Redesigning a minibinder against a Streptomyces hemerythrin domain-containing protein

The target, a hemerythrin domain-containing protein from Streptomyces: MGHGGNVIDELVTDHQEVEEIFRRIAALPPGDKERKTYADLATMELIRHCVAEEEYLSPAVRDYVANGGALADEELKDHARAEQIMEDLASHEAVEAQFDRLISVVIIEIRAHMADEEGRLFPRLRAACSEDTLDELGDKARRAKEAALIRSHPSAPGASPGNKLLAPDTGPIDRMLCALTGRGKQD

The starting minibinder, 88 residues long: HRERRRKIMKRLLRKARKVLKALRKKGSKDAGDDSSLYHYLYKFYKKMGGSDSSDDDLSELVAALRVFLFRLRMRHRKARRRRRRRRR

Co-folded model of the target and the binder:
């Protein structure tokens, strides 16, 4: 029962998980190496989240929401800016003063973006779409987030539990490859 | 939809190849694994030229390529900063 939420439920849950990571970062003193560990985790979660939004949420906003093209364009610009800052952040270690500046900017900008989505964009999408449409988009967004789990070697340091879902014999990319080589491949 | 997705995927693959070449030149320890994933995604992209692929399959590959490119850029920036720090 817990896995069938609509697209808005899915994305709000992502926001809650990111906010928890941000709170853990804020609770650690500057220079603590765990701030870097949490920042890298938040960065990868946010990129997967943003990509799923770009593939399924933004087109739905364009198609269903009044003035949706402008709203979707604004969202894409926010994502591009955030991705650039997070890329820079990832190149620094927790002991660097620049890390402290970058993580502060990331936290402020991402919180504002999440609040704007939950307070403005998501209510408009909810009002414009049937419950069935929102459920279908939720399934698709979850699949996109799964496909976006880029496999590291199983023995690689820092491999997340999600990376194992992309193993050659069971991953979403392998499923896509099987579909492309033909149905009934057992010829 | 399909033409736009294919154009996006082609652009993402071109960018990923450039970053991967830079990582290989810098001797990144992850370059071999990244090259294997690049070739895997490229083969998948080539297969998607057929009419059997759904729009969702294309979107999932775009998502994978977006995250792959971001990961390559992260590693490239990290490798560049490590070399500068080691020279001190």
């Amino acid at each position: 029962m817990g896995h069938g939420g609509n697209v808005i439920d899915e994305l709000v849950t992502d926001h809650q998980e990111v906010e928890e990571i941000f709170r853990r970062i804020a609770a650690l003193p500057p220079g603590d190496k765990e701030r870097k560990t949490y920042a890298d985790l938040a960065t990868m979660e946010l990129i997967r989240h943003c990509v799923a939004e770009e593939e399924y949420l933004s087109p739905a906003v364009r198609d269903y929401v009044a003035n949706g093209g402008a709203l979707a364009d604004e969202e894409l610009k926010d994502h591009a800016r955030a991705e650039q800052i997070m890329e820079d952040l990832a190149s620094h270690e927790a002991v660097e003063a620049q890390f402290d500046r970058l993580i502060s900017v990331v936290i402020i900008e991402i919180r504002a973006h999440m609040a704007d989505e939950e307070g403005r964009l998501f209510p408009r999408l909810r009002a414009a779409c049937s419950e069935d449409t929102l459920d279908e988009l939720g399934d698709k967004a979850r699949r996109a987030k799964e496909a976006a789990l880029i496999r590291s070697h199983p023995s690689a340091p820092g491999a997340s539990p999600g990376n194992k879902l992309l193993a050659p014999d069971t991953g979403p990319i392998d499923r896509m490859l099987c579909a492309l080589t033909g149905r009934g491949k057992q010829d | 939809h399909r033409e736009r997705r294919r154009k996006i995927m082609k652009r993402l693959l071109r960018k990923a190849r450039k970053v991967l070449k830079a990582l290989r030149k810098k001797g990144s320890k992850d370059a071999g694994d990244d090259s294997s994933l690049y070739h895997y995604l490229y083969k998948f992209y080539k297969k998607m030229g057929g009419s059997d692929s759904s729009d969702d399959d294309l979107s999932e590959l775009v998502a994978a390529l977006r995250v792959f490119l971001f990961r390559l850029r992260m590693r490239h920036r990290k490798a560049r900063r490590r070399r500068r720090r080691r020279r001190r």

The site was mostly helical, with a nonpolar strip (target I47, V51, A148, I150), flanking acids (target E54, E55, E83, E87, D88, E96) and a basic patch (target K140, R143). The binder laid its third helix along it. All structures and binding effects here are computed predictions, not experimental findings. Below, residues belong to the binder unless assigned to the target.

By the model's reckoning, the D56->Q/F70->K/R81->L mutant was a far weaker binder than the starting design. It could not be placed reliably. D56 had paired with target K140 and R143, F70 had covered target I47 and M86, and R81 had paired with target E96. Removing charges from both ends of helix 3 while adding one at a nonpolar contact probably cost too much.

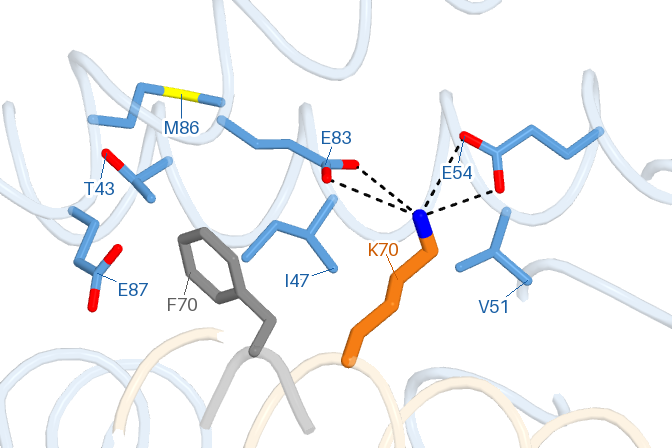
F70->K near target T43, I47, M86 and E87, with the old side chain gray, the new one orange and target residues blue. Here and below, any dashes link polar atoms that lie close in one sampled model; the text follows the consensus of the predictions, so the two can differ.

Applied to the starting design, E60->L/F68->K/R77->T was predicted to disfavor binding. Helix 3 gave up the salt bridges from E60 to target R143 and from R77 to target D88. In a shifted pose, L60 lay against target R143, A144 and A147, K68 paired with target D169, and T77 hydrogen-bonded to target E87, apparently without making up the loss.

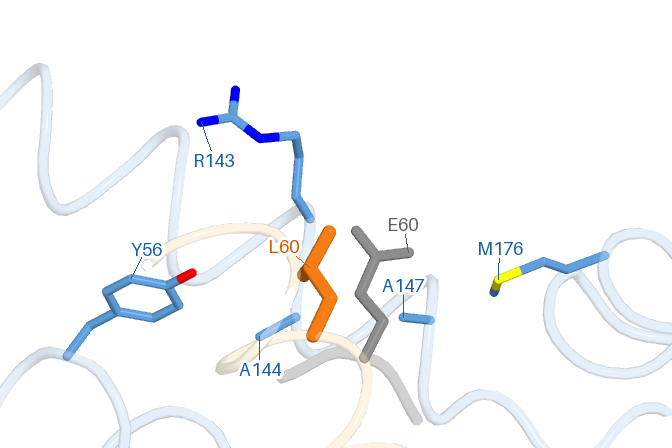
E60->L beside target R143, A144 and A147.

Introducing D33->L/M48->Y/R73->H sharply lowered the starting design's predicted affinity. No dependable pose emerged. D33 and M48, in helix 2, had made no lasting contact, and R73 had only leaned on target E87, so the contacts did not explain so large a drop.

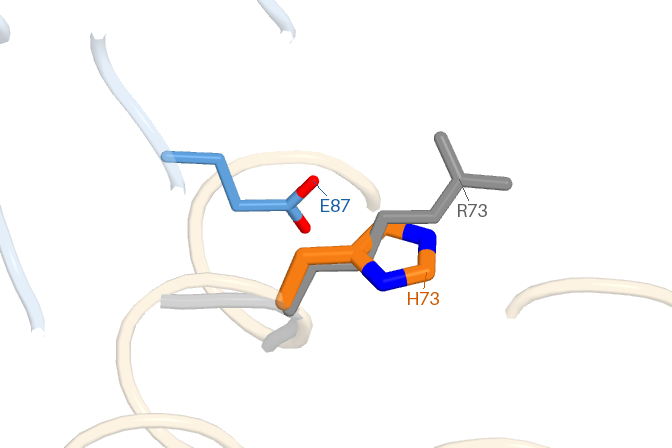
R73->H beside target E87, with the mutant overlaid on the earlier pose.

D33->Q/F44->E/R81->L was expected to render the starting design far less potent at binding. Again the placement was uncertain. Leucine could reproduce neither R81's hydrogen bond to the backbone of target S91 nor its salt bridge to target E96. The other two positions had lacked steady target contacts, though a charge replacing F44 might have disturbed the binder's own packing.

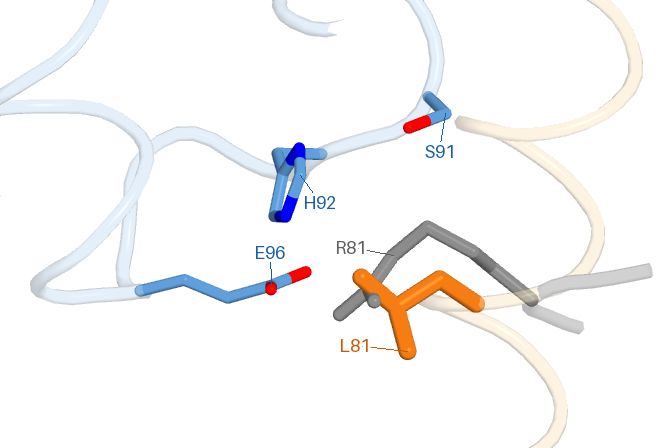
R81->L near target S91, H92 and E96, with the mutant overlaid on the earlier pose.

The model judged E60->G/F70->Y/M74->L a much weaker binder than the starting design. It found no convincing arrangement. Glycine removed the acid facing target R143 and may have loosened helix 3, while tyrosine added a hydroxyl to a closely surrounded ring. M74 had rested on target A90. The three effects could not be separated.

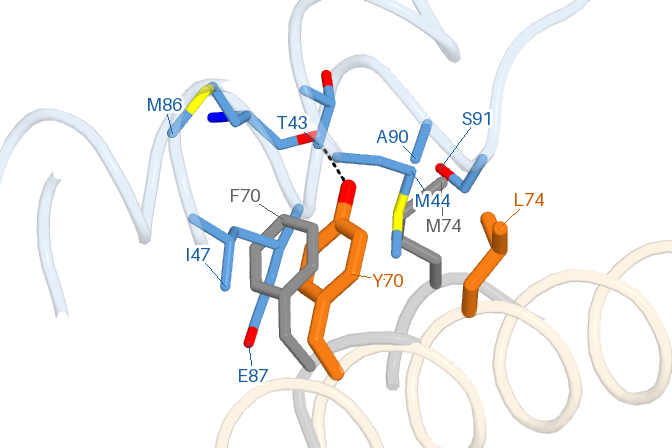
F70->Y/M74->L near target T43, I47, M86, E87 and A90.

Applied to the starting design, R71->W/M74->V/R77->K favored predicted binding, and this mutant became the current lead. The pose moved. V74 touched target E87, A90 and S91, where methionine had met only the alanine, and K77 formed salt bridges to target E87 and D88, where arginine had bridged only the latter. Position 71 left target I150 and merely grazed target L165, while R81 traded its bridge to target E96 for another hydrogen bond to target S91. A closer fit around target E87 is plausible, though no replacement was tested alone.

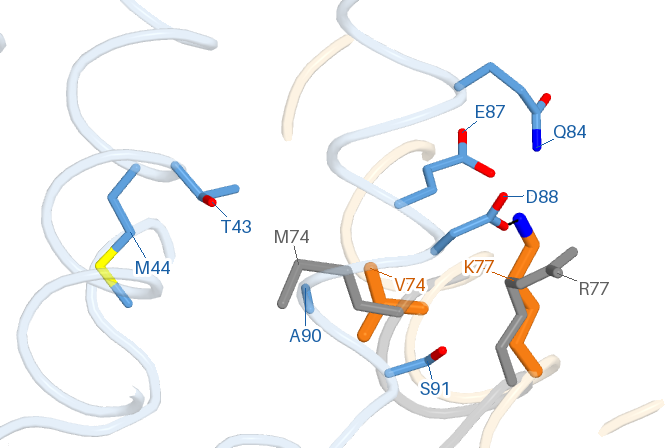
R77->K/M74->V beside target E87, D88, A90 and S91.

Introducing D34->N/A63->I/R66->K left modelled affinity about the same, and the current lead was kept. I63 packed against target V51 and E55, where alanine had made only glancing contacts. K66 retained the salt bridge to target E54 but lost that to target E83, so gain and loss may have cancelled. Position 34 stayed off the interface.

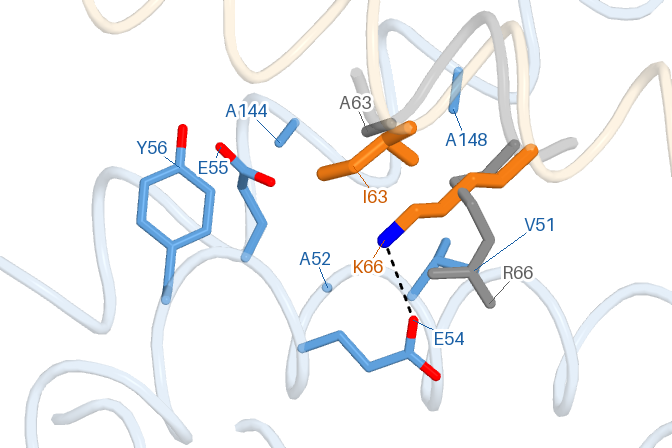
A63->I/R66->K near target V51, E54 and E55.

L37->A/D57->S/K77->P was predicted to make the binder less potent than the current lead. Positions 37 and 57 had no stable contacts before or after. Proline erased K77's bridges to target E87 and D88 and probably distorted helix 3; a turn along, R81 lost its hydrogen bond to the backbone of target S91.

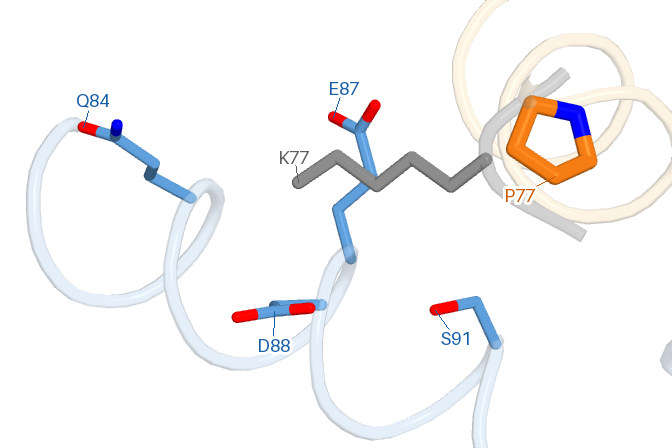
K77->P beside target Q84, E87, D88 and S91.

By the model's estimate, D34->K/D56->W/V62->N bound far more weakly than the current lead. D56's hydrogen bond to target Y56 and salt bridge to target K140 gave way to tryptophan resting on target A147, likely a poor exchange. N62 gained a hydrogen bond to target E55, but R5 lost its bridge to that acid. Position 34 remained uninvolved.

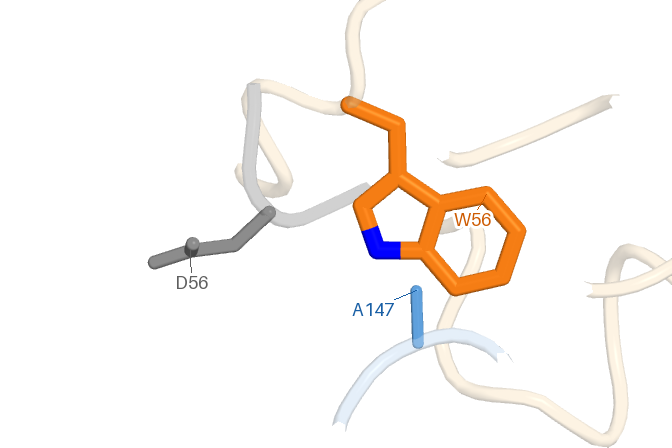
D56->W near target A147, with the old binder overlaid on the new pose.

In the current lead, L37->N/D56->N/A63->V disfavored computed binding. N56 still lay against target Y56 and K140, but without the hydrogen bond or salt bridge. V63 reached target V51, E55 and A144, and helix 2 gained contacts, though not through N37. Losing ground despite the extra packing suggested that aspartate's charge mattered.

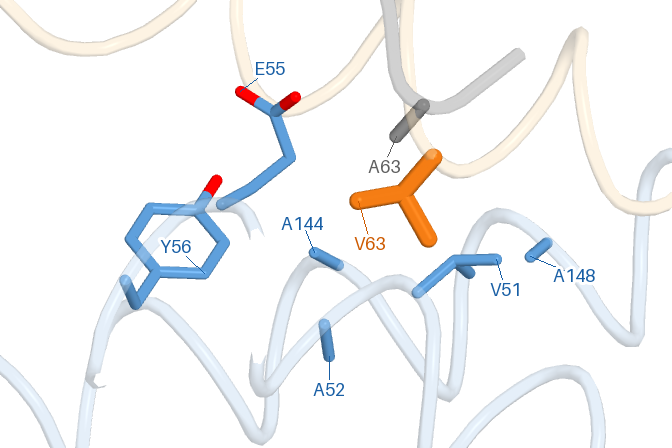
A63->V among target V51, E55, A144 and A148.

Introducing K29->P/V62->I/R66->K raised predicted affinity, and all three replacements were carried into the current lead. I62 lay against target E55 as valine had, and K66 bridged target E54 and E55, where arginine had bridged target E54 and E83. A63 and V67 closed onto target V51, although R5 lost target E55. P29 made no lasting contact but might have stiffened its loop. Since R66->K had also appeared in a neutral mutant, it could not take sole credit.

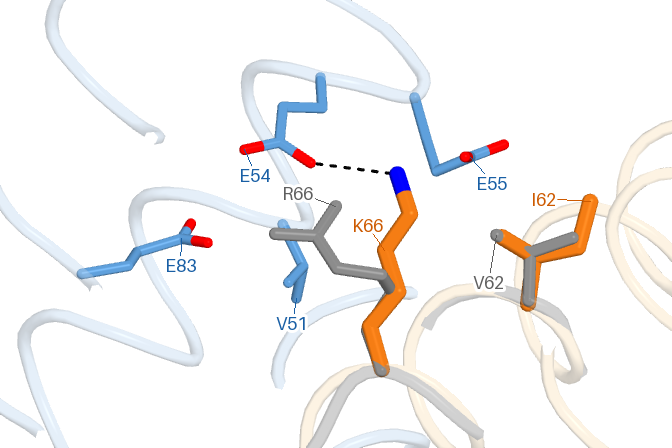
R66->K/V62->I beside target V51, E54, E55 and E83.

Y40->N/D57->E/W71->I was expected to leave the binder about as potent as the current lead, and was not adopted. In that lead, W71 had settled against target T43, M44, A90 and S152; isoleucine touched target I150 instead. Neither N40 nor E57 engaged the target. The broad tryptophan contact therefore seemed dispensable.

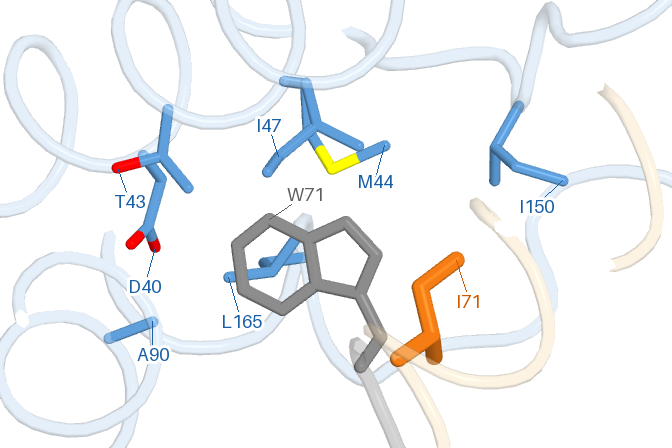
W71->I near target T43, M44, A90 and I150.

The model rated L41->N/R73->V/K77->Y a far weaker binder than the current lead. The mutant had no trustworthy pose. R73 had touched target E87 and K77 had bridged target E87 and D88, so removing both positive charges probably spoiled the match to this acidic surface. L41 had made no steady target contact but may have supported the fold.

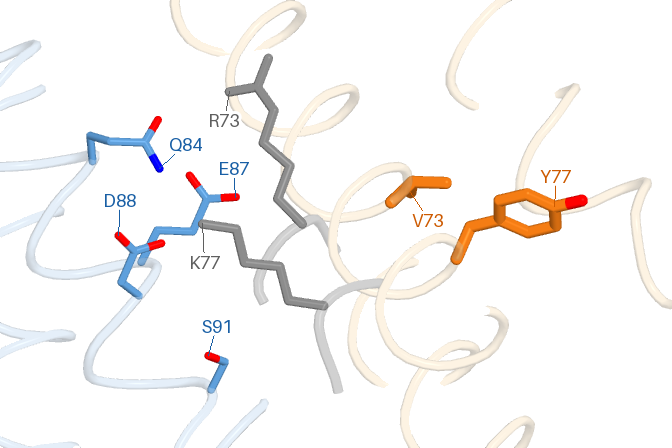
K77->Y/R73->V near target E87 and D88, with the mutant overlaid on the earlier pose.

Applied to the current lead, L41->I/D56->E/L61->M was computed to disfavor binding. E56 kept the salt bridge to target K140 but lost the hydrogen bond to target Y56, and S59 stopped packing against target E55. Positions 41 and 61 stayed clear of the target. Side-chain length at 56 thus appeared to matter alongside charge.

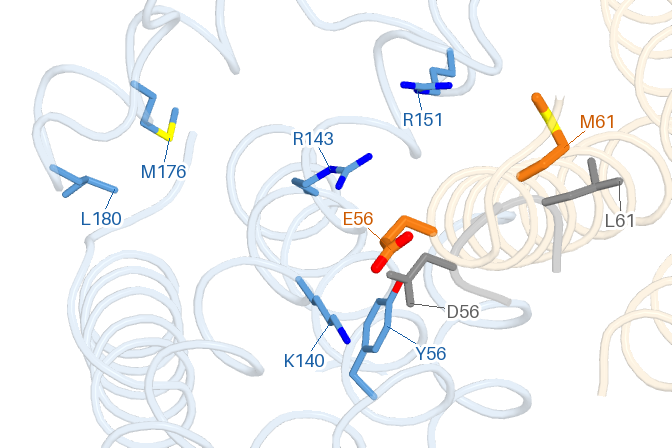
D56->E/L61->M with target Y56, K140, R143 and M176.

Introducing F44->E/A63->Q/R73->K greatly lowered predicted affinity relative to the current lead. Position 44 lost the nonpolar contact it had by then made with target L177. Q63 still touched target V51, and K73 even gained a bridge to target E87, but D56, I62 and V67 lost packing against target K140, E55 and V51, respectively. Either the new acid or the longer, polar glutamine could have displaced helix 3.

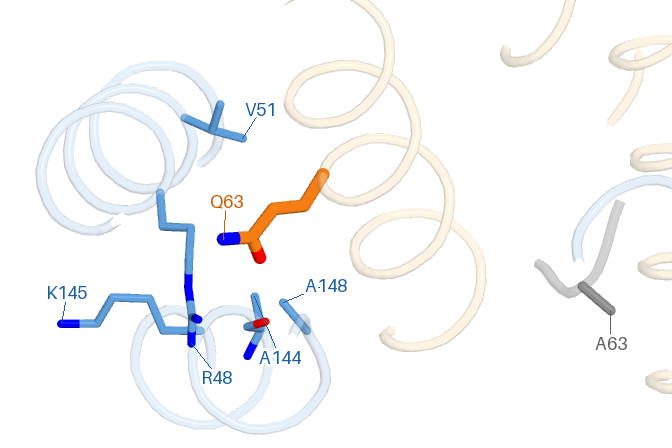
A63->Q near target R48, V51, A144 and A148, with the old binder overlaid on the new pose.

The best design carried K29->P/V62->I/R66->K/R71->W/M74->V/R77->K. It was predicted to bind far better than the starting design, with a confidently modelled interface.

Its sequence: HRERRRKIMKRLLRKARKVLKALRKKGSPDAGDDSSLYHYLYKFYKKMGGSDSSDDDLSELIAALKVFLFWLRVRHKKARRRRRRRRR

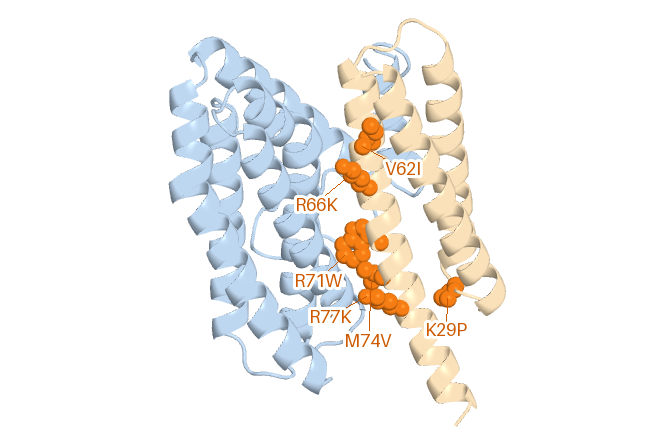
The final complex, with the target pale blue, the binder pale orange and side chains that differ from the start as orange spheres.

Overall, the predictions favored a continuous helix with a nonpolar middle and charges complementing the target's, although grouped replacements make each preference an inference. The target's basic patch suited acids: aspartate at 56 for target Y56 and K140, and glutamate at 60 for target R143. In the middle, A63, V67 and F70 covered the strip around target I47 and V51, and V74 fitted against target A90, while 71 accepted tryptophan or isoleucine. S59 and I62 met target E55. The target's acids suited bases: K66 for target E54 and E55, R73 and K77 for the patch at target E87 and D88, and R81 for target E96. The predictions argued against replacing D56 or F70, putting an acid at 44, removing the charges at 60, 73, 77 or 81, and placing glycine or proline within the binding helix.